Mutating an antibody Fv against a Psychrobacter TusA family sulfurtransferase

The target, a TusA family sulfurtransferase from an unclassified Psychrobacter: MSLSAHTAPTDAQPWLAKLPTEITETLTAPIETFIDGRNLACPMPLLKTKVGLRTVNMGNMLYLLATDPNSQTDIQAFCRQSNLPLYQYTTPNDTTEGFVYHFFILKSQ

The starting Fv, with VH and VL each numbered sequentially: VH: EVQLVESGGGLVQPGGSLRLSCAASGFTISDVAMHWVRQAPGKGLEWVAYIKPSDGTTYYADSVKGRFTISADTSKNTAYLQMNSLRAEDTAVYYCAREGDPWIVNVRALFYWGQGTLVTVSS VL: DIQMTQSPSSLSASVGDRVTITCRASQSIIHYLAWYQQKPGKAPKLLIYSIYARRSGVPSRFSGSRSGTDFTLTISSLQPEDFATYYCQQSYSYPSTFGQGTKVEIK

Modelled complex:
């Protein structure tokens, strides 16, 4: 288990467990904030991310879940424009059709 | 498993040419950016060149601009460094290197390195 | 071109010591700062990218920090396997540039 998974919020742990070990091993910084943005339409997952990043300490991460496919474009554009490293992975949605999009954002500035 | 294997190094006279190859496995080079970095004997690291095969973007260090050309052959999954008008100060171990992992974006660090190939430019 | 000035050029320390290595950029590089470790006869290995993020498999005794354009690599408790040369690299603008390196020797 990676250090990030070990130090993540309790609510995030079941979702981290769905990711391949290869992915979770790359998440070496602490996850301070977890945002469950599933079933929220664009742009709500992005807006919650912007607010949530304000309280993340430099060098630590925010973890976001989304189910709206348009959140991929929103989150990717935000991180590119803000010069923030972004980790991405997609898993099947166990309870409905579609996917769960996992985003980890490193507060590097 | 990601692997990068350099080849094509050797002894060459000043003014001569060499072509270095970087054979990639475990990933598709058109998905990433590739770099060359060199290290003269007993010296530090010097970045040399960059290519993003997907769009053909290239960059070069000032010390090699006009003499070296980086390229990629996506059908062979191989990057190249064509070195012309070689000088004694080009003597170095040449490393190829790859950026990032597929799930990580907005980083430019060199996650994977080959073993290096020695180029010696001497009369 | 952006210059990366690394200090010290070399240091000696004992196992268990806290070691810091500093790299100063001649201008802002945002978060595009990486640290590499190189042992004799081997290719460099990425330790830390984006100022703070450890590469998978890198021990937690390695950490990165920033103050303005000054960047620091810290080894909290030096181990015998940490004998190596360390380099910083900026990749904000091309040409990308490395610091000149810091050789860490174990007493």
């Amino acid at each position: 288990m990676s250090l990030s998974a070990h130090t993540a919020p309790t609510d995030a742990q079941p979702w981290l467990a769905k990711l391949p070990t290869e992915i979770t091993e790359t998440l070496t910084a602490p996850i301070e904030t977890f945002i469950d943005g599933r079933n929220l339409a664009c742009p709500m997952p992005l807006l919650k991310t912007k607010v949530g990043l304000r309280t993340v300490n430099m060098g630590n991460m925010l973890y976001l879940l989304a189910t709206d496919p348009n959140s991929q474009t929103d989150i990717q554009a935000f991180c590119r424009q803000s010069n923030l490293p972004l980790y991405q992975y997609t898993t099947p949605n166990d309870t409905t059709e579609g996917f769960v999009y996992h985003f980890f954002i490193l507060k590097s500035q | 498993e990601v692997q990068l294997v350099e080849s094509g190094g050797g002894l060459v006279q000043p003014g001569g040419s060499l072509r270095l190859s970087c054979a990639a496995s475990g990933f598709t080079i058109s998905d990433v950016a590739m770099h060359w970095v060199r290290q003269a004997p007993g010296k530090g690291l010097e970045w040399v060149a960059y290519i993003k095969p997907s769009d053909g973007t290239t960059y070069y260090a000032d010390s090699v601009k006009g003499r070296f050309t980086i390229s990629a052959d996506t059908s062979k999954n191989t990057a190249y460094l064509q070195m012309n008008s070689l000088r004694a100060e080009d003597t170095a171990v040449y490393y190829c290197a790859r950026e990032g992992d597929p799930w990580i974006v907005n980083v430019r660090a060199l996650f994977y390195w080959g073993q290096g190939t020695l180029v010696t430019v001497s009369s | 071109d952006i210059q990366m000035t690394q200090s010290p050029s070399s240091l000696s320390a004992s196992v268990g010591d806290r070691v810091t290595i500093t790299c100063r950029a001649s201008q802002s590089i945002i978060h595009y700062l990486a640290w590499y470790q190189q042992k004799p006869g081997k290719a460099p290995k990425l330790l830390i990218y984006s100022i703070y993020a450890r590469r998978s498999g890198v021990p937690s005794r390695f950490s990165g920090s920033r103050s303005g354009t000054d960047f620091t690599l810290t080894i909290s408790s030096l181990q015998p396997e940490d004998f190596a040369t360390y380099y910083c690299q900026q990749s904000y603008s091309y040409p990308s540039t490395f610091g000149q390196g810091t050789k860490v020797e174990i007493k």

Every structure and binding effect here was predicted by computer, not measured.

Step 1. With the starting Fv as the template (the best design so far), VH Val107→Ile in CDR-H3 was paired with VL Tyr52→Ser in CDR-L2. Val107 had packed on target Pro85, and Tyr52 on target Met58, Gly59 and Ser108. Incorporating both was predicted to reduce affinity sharply, so the template stayed. No reliable complex emerged. Serine cannot cover the surface a tyrosine ring does, and isoleucine might have crowded the proline, but the two effects could not be separated.

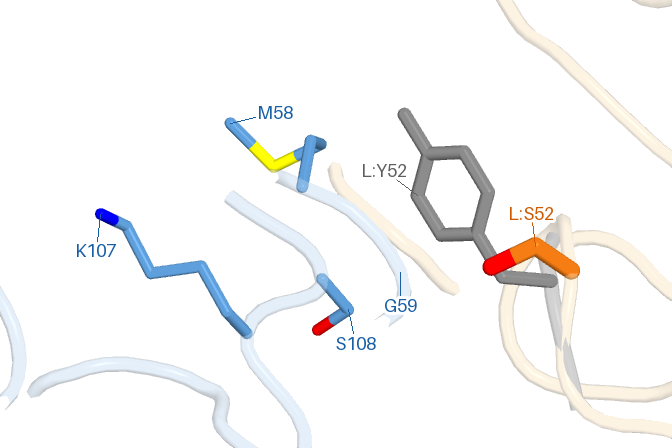
VL Tyr52→Ser laid onto the template's pose near target Met58, Gly59, Lys107 and Ser108, with the old side chain gray, the new one orange and the target's residues blue. In every panel, a dashed line is a polar contact in that particular model; some don't hold up in repeat predictions, and the text doesn't count them.

Step 2. VH Ile104→Tyr in CDR-H3 came with VL Ile30→Gln in CDR-L1. The isoleucines had rested on target Tyr87 and Asn83, respectively. The predicted change in binding was a large decrease, and neither mutation was kept. The variant's placement was too uncertain to read contacts from. A bulky ring may not have fitted against Tyr87, though the glutamine could also have contributed.

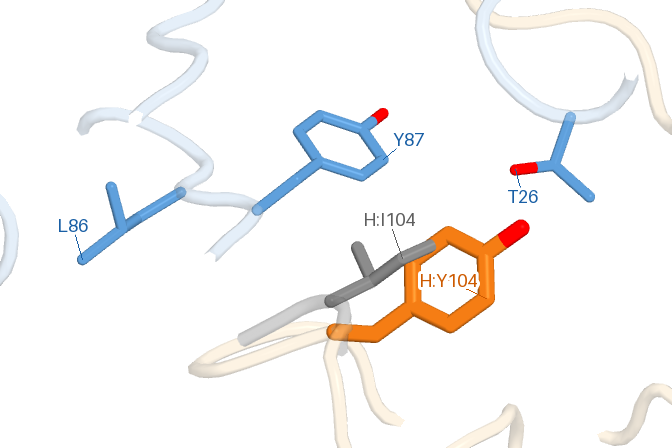
VH Ile104→Tyr beside target Thr26, Leu86 and Tyr87.

Step 3. VL Ala53→Gly removed a CDR-L2 methyl group that only grazed target Thr28, Tyr87 and Leu106. This variant was one to drop, with far weaker predicted binding. Gly53 just brushed Leu106. Farther away, VH Trp103 lost its hydrogen bonds to target Thr26 and the Gln88 backbone, and VL Ile30 came off Asn83. Glycine's flexibility may have loosened the loop enough to shift the whole Fv.

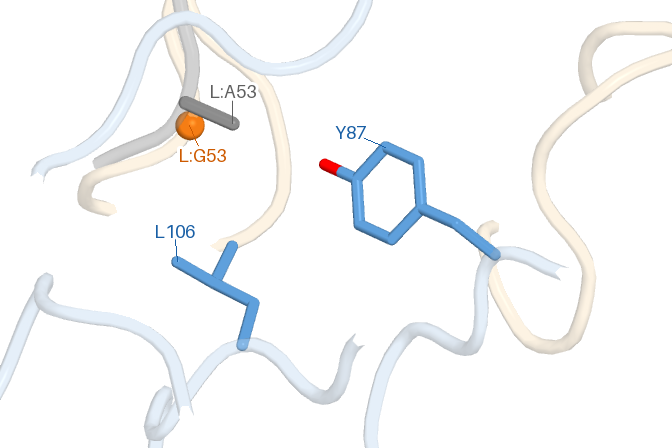
VL Ala53→Gly beside target Tyr87 and Leu106.

Step 4. VL His31→Lys in CDR-L1 was combined with VL Ser56→Tyr in CDR-L2. His31 had hydrogen-bonded to the backbone of target Asn83 and packed on Asn83, Pro85 and Ser108, while Ser56 had bonded to the backbone of target Glu25. The sequence containing both was predicted to bind much more loosely and was set aside. It gave no trustworthy pose. A flexible lysine may have been a poor substitute for a compact ring that both packs and bonds, but the tyrosine's share was unknown.

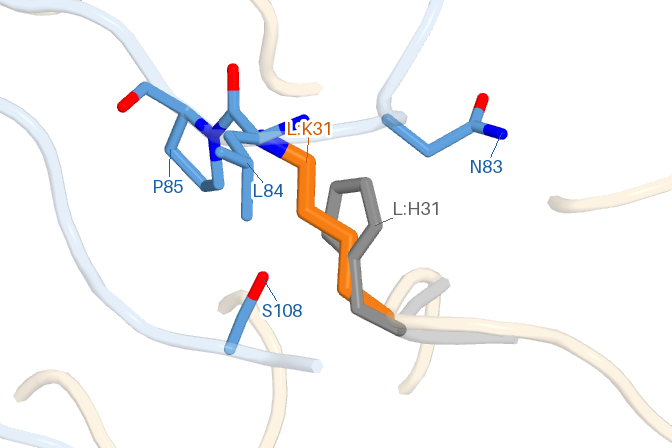
VL His31→Lys laid onto the template's pose near target Asn83, Leu84, Pro85 and Ser108.

Step 5. The next pair was VH Asn106→Glu in CDR-H3 and VL Tyr32→Thr in CDR-L1. Asn106 had hydrogen-bonded to the backbone of target Leu84, and Tyr32 to target Asn83. This form was predicted to grip the target far less tightly, leaving the template unchanged. Its binding mode was unresolved. If Asn106 was donating to a backbone carbonyl, glutamate could not have taken over, since a carboxylate has no hydrogen to donate. The shorter threonine may also have mattered.

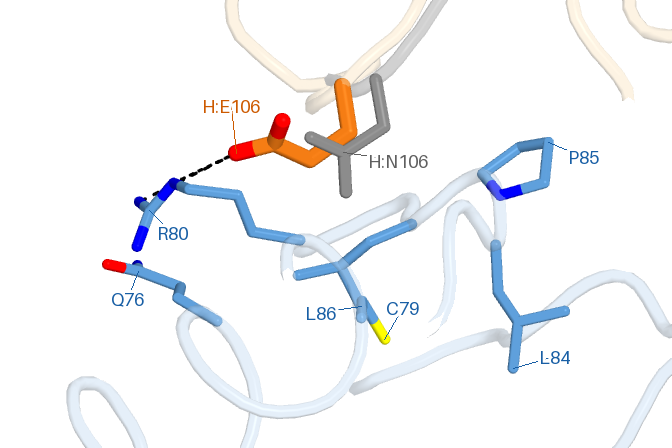
VH Asn106→Glu among target Gln76, Cys79, Arg80, Leu84, Pro85 and Leu86.

Step 6. VL Ile30→Lys and VL Ser56→Lys replaced the residue packed on target Asn83 and the one bonded to the backbone of target Glu25. Incorporating them was predicted to boost affinity, and this became the template. Lys30 still packed on Asn83, although VL Tyr32 lost its hydrogen bond there. Lys56 lay against Glu25 and formed a salt bridge with it. Pairing a long, positive side chain with that acidic helix residue was a plausible source of the gain, but neither lysine was tested alone.

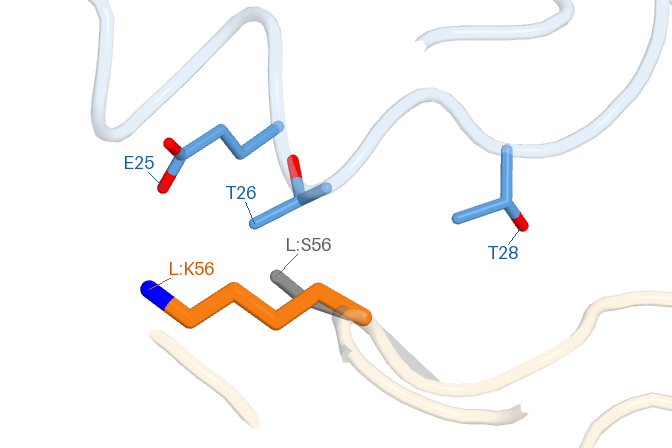
VL Ser56→Lys beside target Glu25, Thr26 and Thr28.

Step 7. VL Ala53→Tyr put a ring where alanine had lightly touched target Thr28, Tyr87 and Leu106. Predicted binding fell steeply, so alanine stayed. Tyr53 packed on target Ala29, Gly59, Leu106 and Ser108 and bonded to the backbones of Asn60 and Lys107. However, VH Trp103 lost both its packing and its hydrogen bond with target Thr26 while picking up Tyr87, and VL Arg54 lost a hydrogen bond to the Thr28 backbone. The ring seemed to win its local contacts by pushing the rest of the interface out of place.

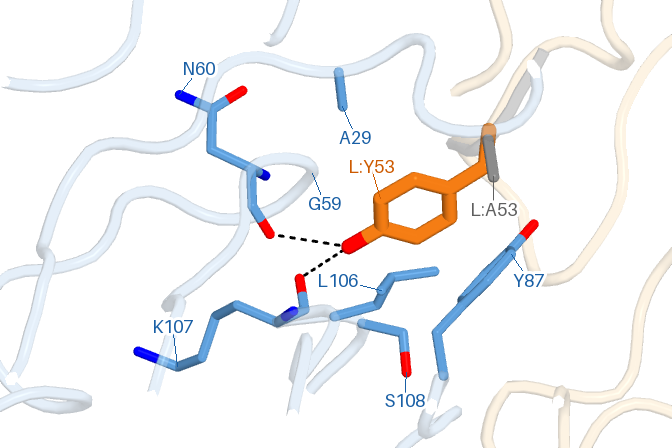
VL Ala53→Tyr among target Ala29, Gly59, Asn60, Tyr87, Leu106, Lys107 and Ser108.

Step 8. VH Val105→Gln changed a CDR-H3 residue that packed on target Leu86 and shared a backbone-to-backbone hydrogen bond with it. The variant was a keeper, predicted to bind better, and became the template. Gln105 preserved both interactions and added a hydrogen bond to target Gln88. Its methylenes apparently did valine's packing job while its amide reached a polar partner farther along the strand.

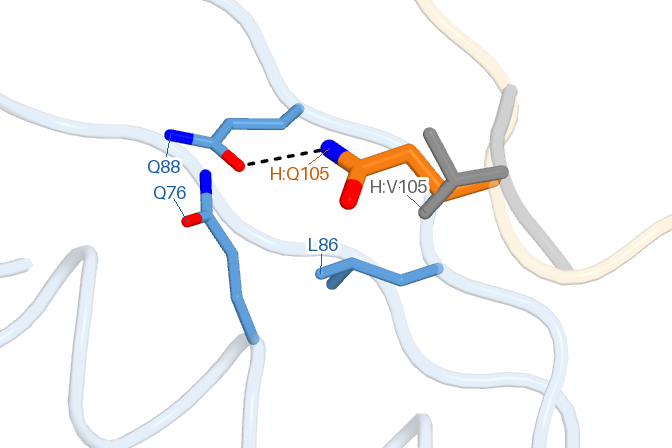
VH Val105→Gln beside target Gln76, Leu86 and Gln88.

Step 9. VL Tyr32→Lys replaced a ring that by now only skimmed target Asn83. The sequence containing it bound about as tightly in the prediction, so it was not adopted. Lys32 made no lasting contact, and VL Arg54 lost its bond to the target's Thr28 backbone. The tyrosine seemed to contribute little in this template.

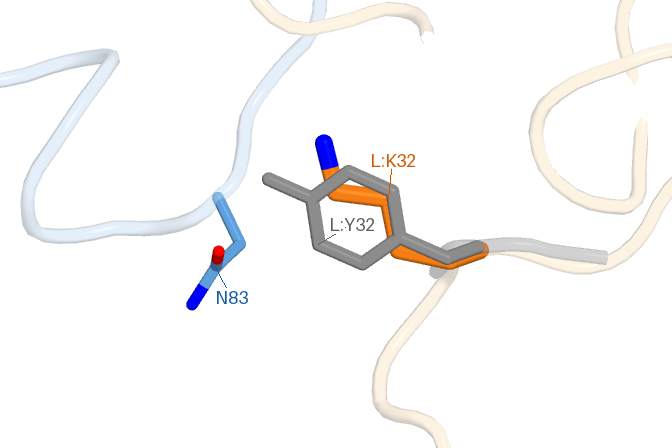
VL Tyr32→Lys near target Asn83.

Step 10. VH Gln105→Tyr swapped the residue that held target Leu86 and hydrogen-bonded to Gln88. This form was predicted to grip about as tightly, and glutamine stayed. Tyr105 kept the Leu86 interactions and packed on Gln88 instead of bonding to it. VL Tyr49 gained packing on target Tyr87, but VH Trp103 lost its bond to Thr26, and VH Asp101 came close to the like-charged target Glu22. These changes may have cancelled out. Both glutamine and tyrosine reached Gln88, which suggested that reach mattered more than the kind of contact.

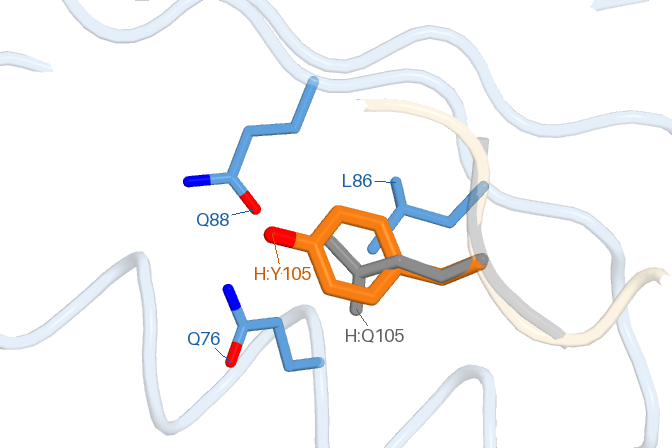
VH Gln105→Tyr beside target Gln76, Leu86 and Gln88.

Step 11. VL Tyr52→Ala came with VL Lys56→Ile. Tyr52 had covered target Met58, Gly59 and Ser108, and Lys56 had the salt bridge with Glu25. Incorporating the pair was predicted to cut affinity heavily, and it was discarded. Ala52 scarcely reached Gly59, Ile56 packed on Glu25 and Thr28 with no charge to offer, and VL Arg54 lost its bond to the Thr28 backbone. Either the missing ring or the missing charge could have accounted for the drop.

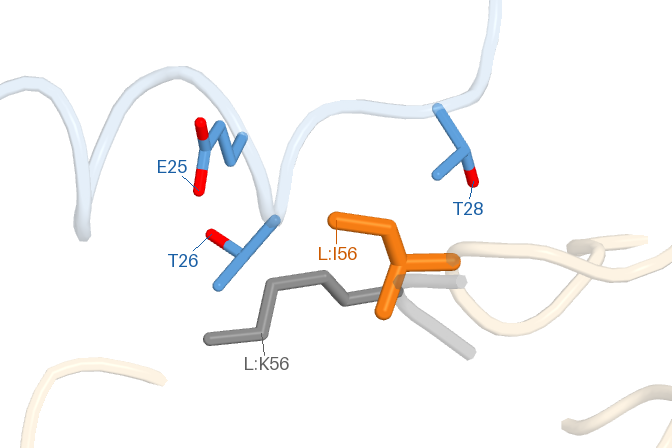
VL Lys56→Ile beside target Glu25, Thr26 and Thr28.

Step 12. VL Ser50→Phe was paired with VL Lys56→Asn. Ser50, in CDR-L2, had made glancing contact with target Pro85, Leu106 and Ser108, while Lys56 paired with Glu25. The predicted change was a large decrease in binding, so the template stood. No dependable pose was found. Phenylalanine may have overfilled a small space, and neutral asparagine could not have kept the salt bridge.

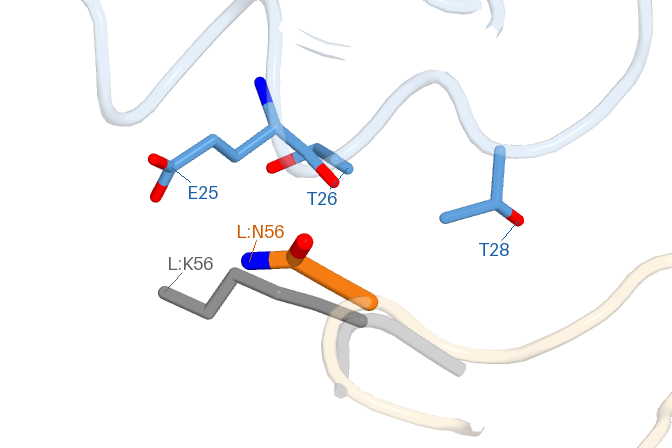
VL Lys56→Asn beside target Glu25, Thr26 and Thr28.

Step 13. VL Tyr32→Lys returned, this time with VL Tyr52→Lys. Tyr32 had been at the fringe of target Asn83, and Tyr52 lay over Met58, Gly59 and Ser108. This variant was dropped, its predicted binding being far worse. Lys32 hydrogen-bonded to Asn83, but Lys52 hardly met Met58 and Gly59. VH Trp103 lost its bond to target Thr26 and gained packing on Tyr89, and VL His31 left Pro85. Since Tyr32→Lys alone had been neutral on this template, the evidence pointed to position 52, where a slender, charged chain probably could not replace the ring's broad face.

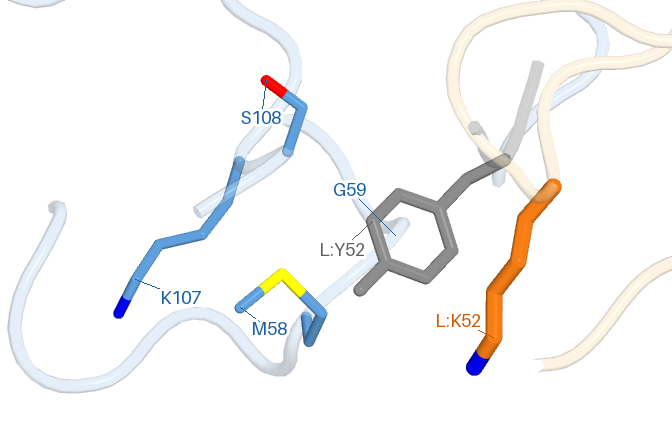
VL Tyr52→Lys beside target Met58, Gly59, Lys107 and Ser108.

Step 14. VL Ala53→Val was combined with its CDR-L2 neighbor VL Arg55→His. Ala53 had been in faint contact with target Tyr87 and Leu106, and Arg55 with Thr28. The sequence containing both was predicted to bind more tightly and became the template. Val53 packed properly on Leu106, while His55 remained marginal at Thr28. VL Tyr52 gave up target Ser108, and VL Arg54 lost a bond to the Thr28 backbone. Taken with the glycine and tyrosine results, this suggested room for a modest hydrophobic group at position 53, although the histidine may have shared in the gain.

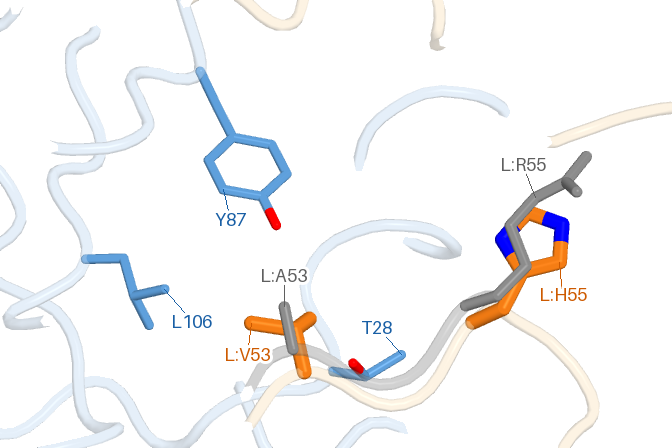
VL Ala53→Val and VL Arg55→His near target Thr28, Tyr87 and Leu106.

Step 15. VH Val107→Ile was tried again, now with VL Ile51→Leu in CDR-L2. Val107 had sat on target Pro85, and Ile51 had just reached Ser108. This form was predicted to grip much less tightly and was not carried forward. Ile107 still packed on Pro85 and Leu51 still brushed Ser108, so the contacts did not explain the loss. Both variants carrying Ile107 had fared badly, but each included another mutation.

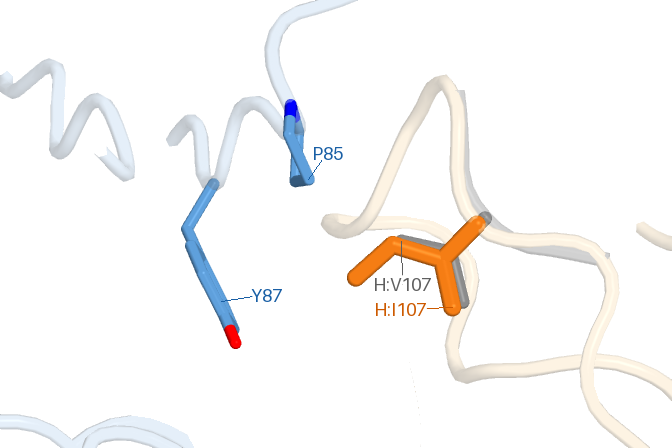
VH Val107→Ile beside target Pro85 and Tyr87.

Step 16. VL Lys30→Arg exchanged one positive residue for another at the position packed on target Asn83. Incorporating it was predicted to leave affinity about the same, so lysine stayed. Arg30 packed on Asn83 too, and its guanidinium group found no new partner.

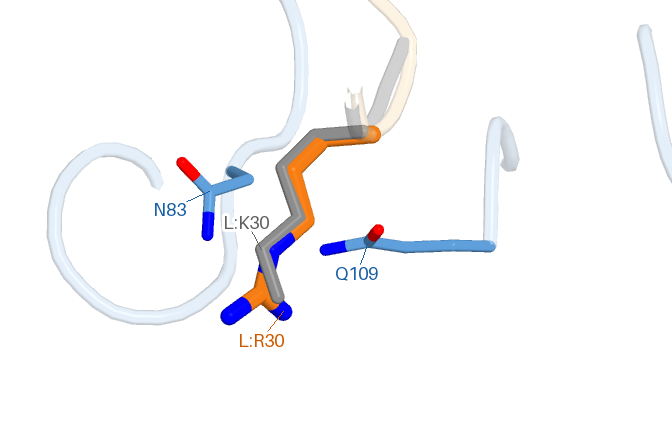
VL Lys30→Arg near target Asn83 and Gln109.

Step 17. VL Lys30→Val shortened that same side chain on target Asn83 and removed its charge. Predicted binding showed essentially no change, and the template was retained. Val30 also packed on Asn83, so neither charge nor length seemed important here. That indirectly favored VL Lys56 as the source of the gain in step 6.

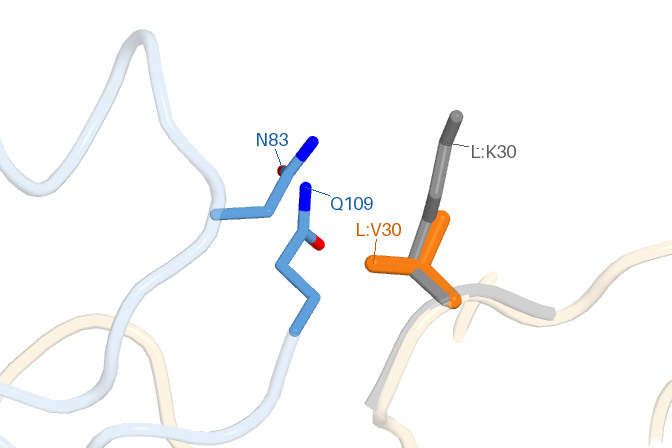
VL Lys30→Val near target Asn83 and Gln109.

The best design was the template from step 14, with a confidently modelled interface and far better predicted binding than the start. It carried VH Val105→Gln and VL Ile30→Lys, Ala53→Val, Arg55→His and Ser56→Lys.

Its sequence: VH: EVQLVESGGGLVQPGGSLRLSCAASGFTISDVAMHWVRQAPGKGLEWVAYIKPSDGTTYYADSVKGRFTISADTSKNTAYLQMNSLRAEDTAVYYCAREGDPWIQNVRALFYWGQGTLVTVSS VL: DIQMTQSPSSLSASVGDRVTITCRASQSIKHYLAWYQQKPGKAPKLLIYSIYVRHKGVPSRFSGSRSGTDFTLTISSLQPEDFATYYCQQSYSYPSTFGQGTKVEIK

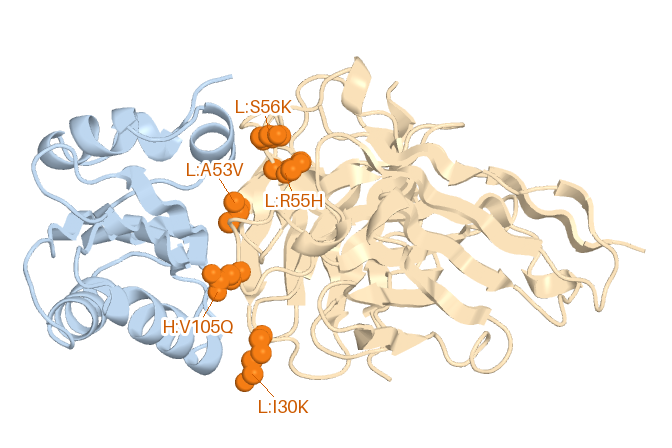
The whole final complex, with the target pale blue, the binder pale orange and the side chains that differ from the start as orange spheres.

For this target, the predictions favored a CDR-H3 lying along the Leu86–Gln88 strand, held by backbone hydrogen bonds from VH Trp103 and Gln105. Trp103 also covered the target's helix at Glu22, Ile23 and Thr26, and although it was never mutated, several poor variants disturbed it. VH position 105 did best with a side chain long enough to reach target Gln88, either glutamine or tyrosine. VH Ile104 on target Tyr87, Asn106 at the Leu84 backbone, Val107 on Pro85 and VL His31 on the Asn83 loop looked worth preserving, though they were only changed in pairs.

In CDR-L2, the predictions favored tyrosine at VL 52 over target Met58 and Gly59, a modest hydrophobic residue at VL 53 against Leu106, and lysine at VL 56 beside Glu25, although the final model showed that lysine packing without a clear salt bridge. VL Tyr49 and Arg54 added hydrogen bonds to target Tyr87 and Thr28. VL 30 accepted lysine, arginine or valine, and VL 32 tolerated lysine. The predictions argued against glycine or a large ring at VL 53, against giving up the ring at VL 52 and, less firmly, against bulk at VL 50 or an acid at VH 106.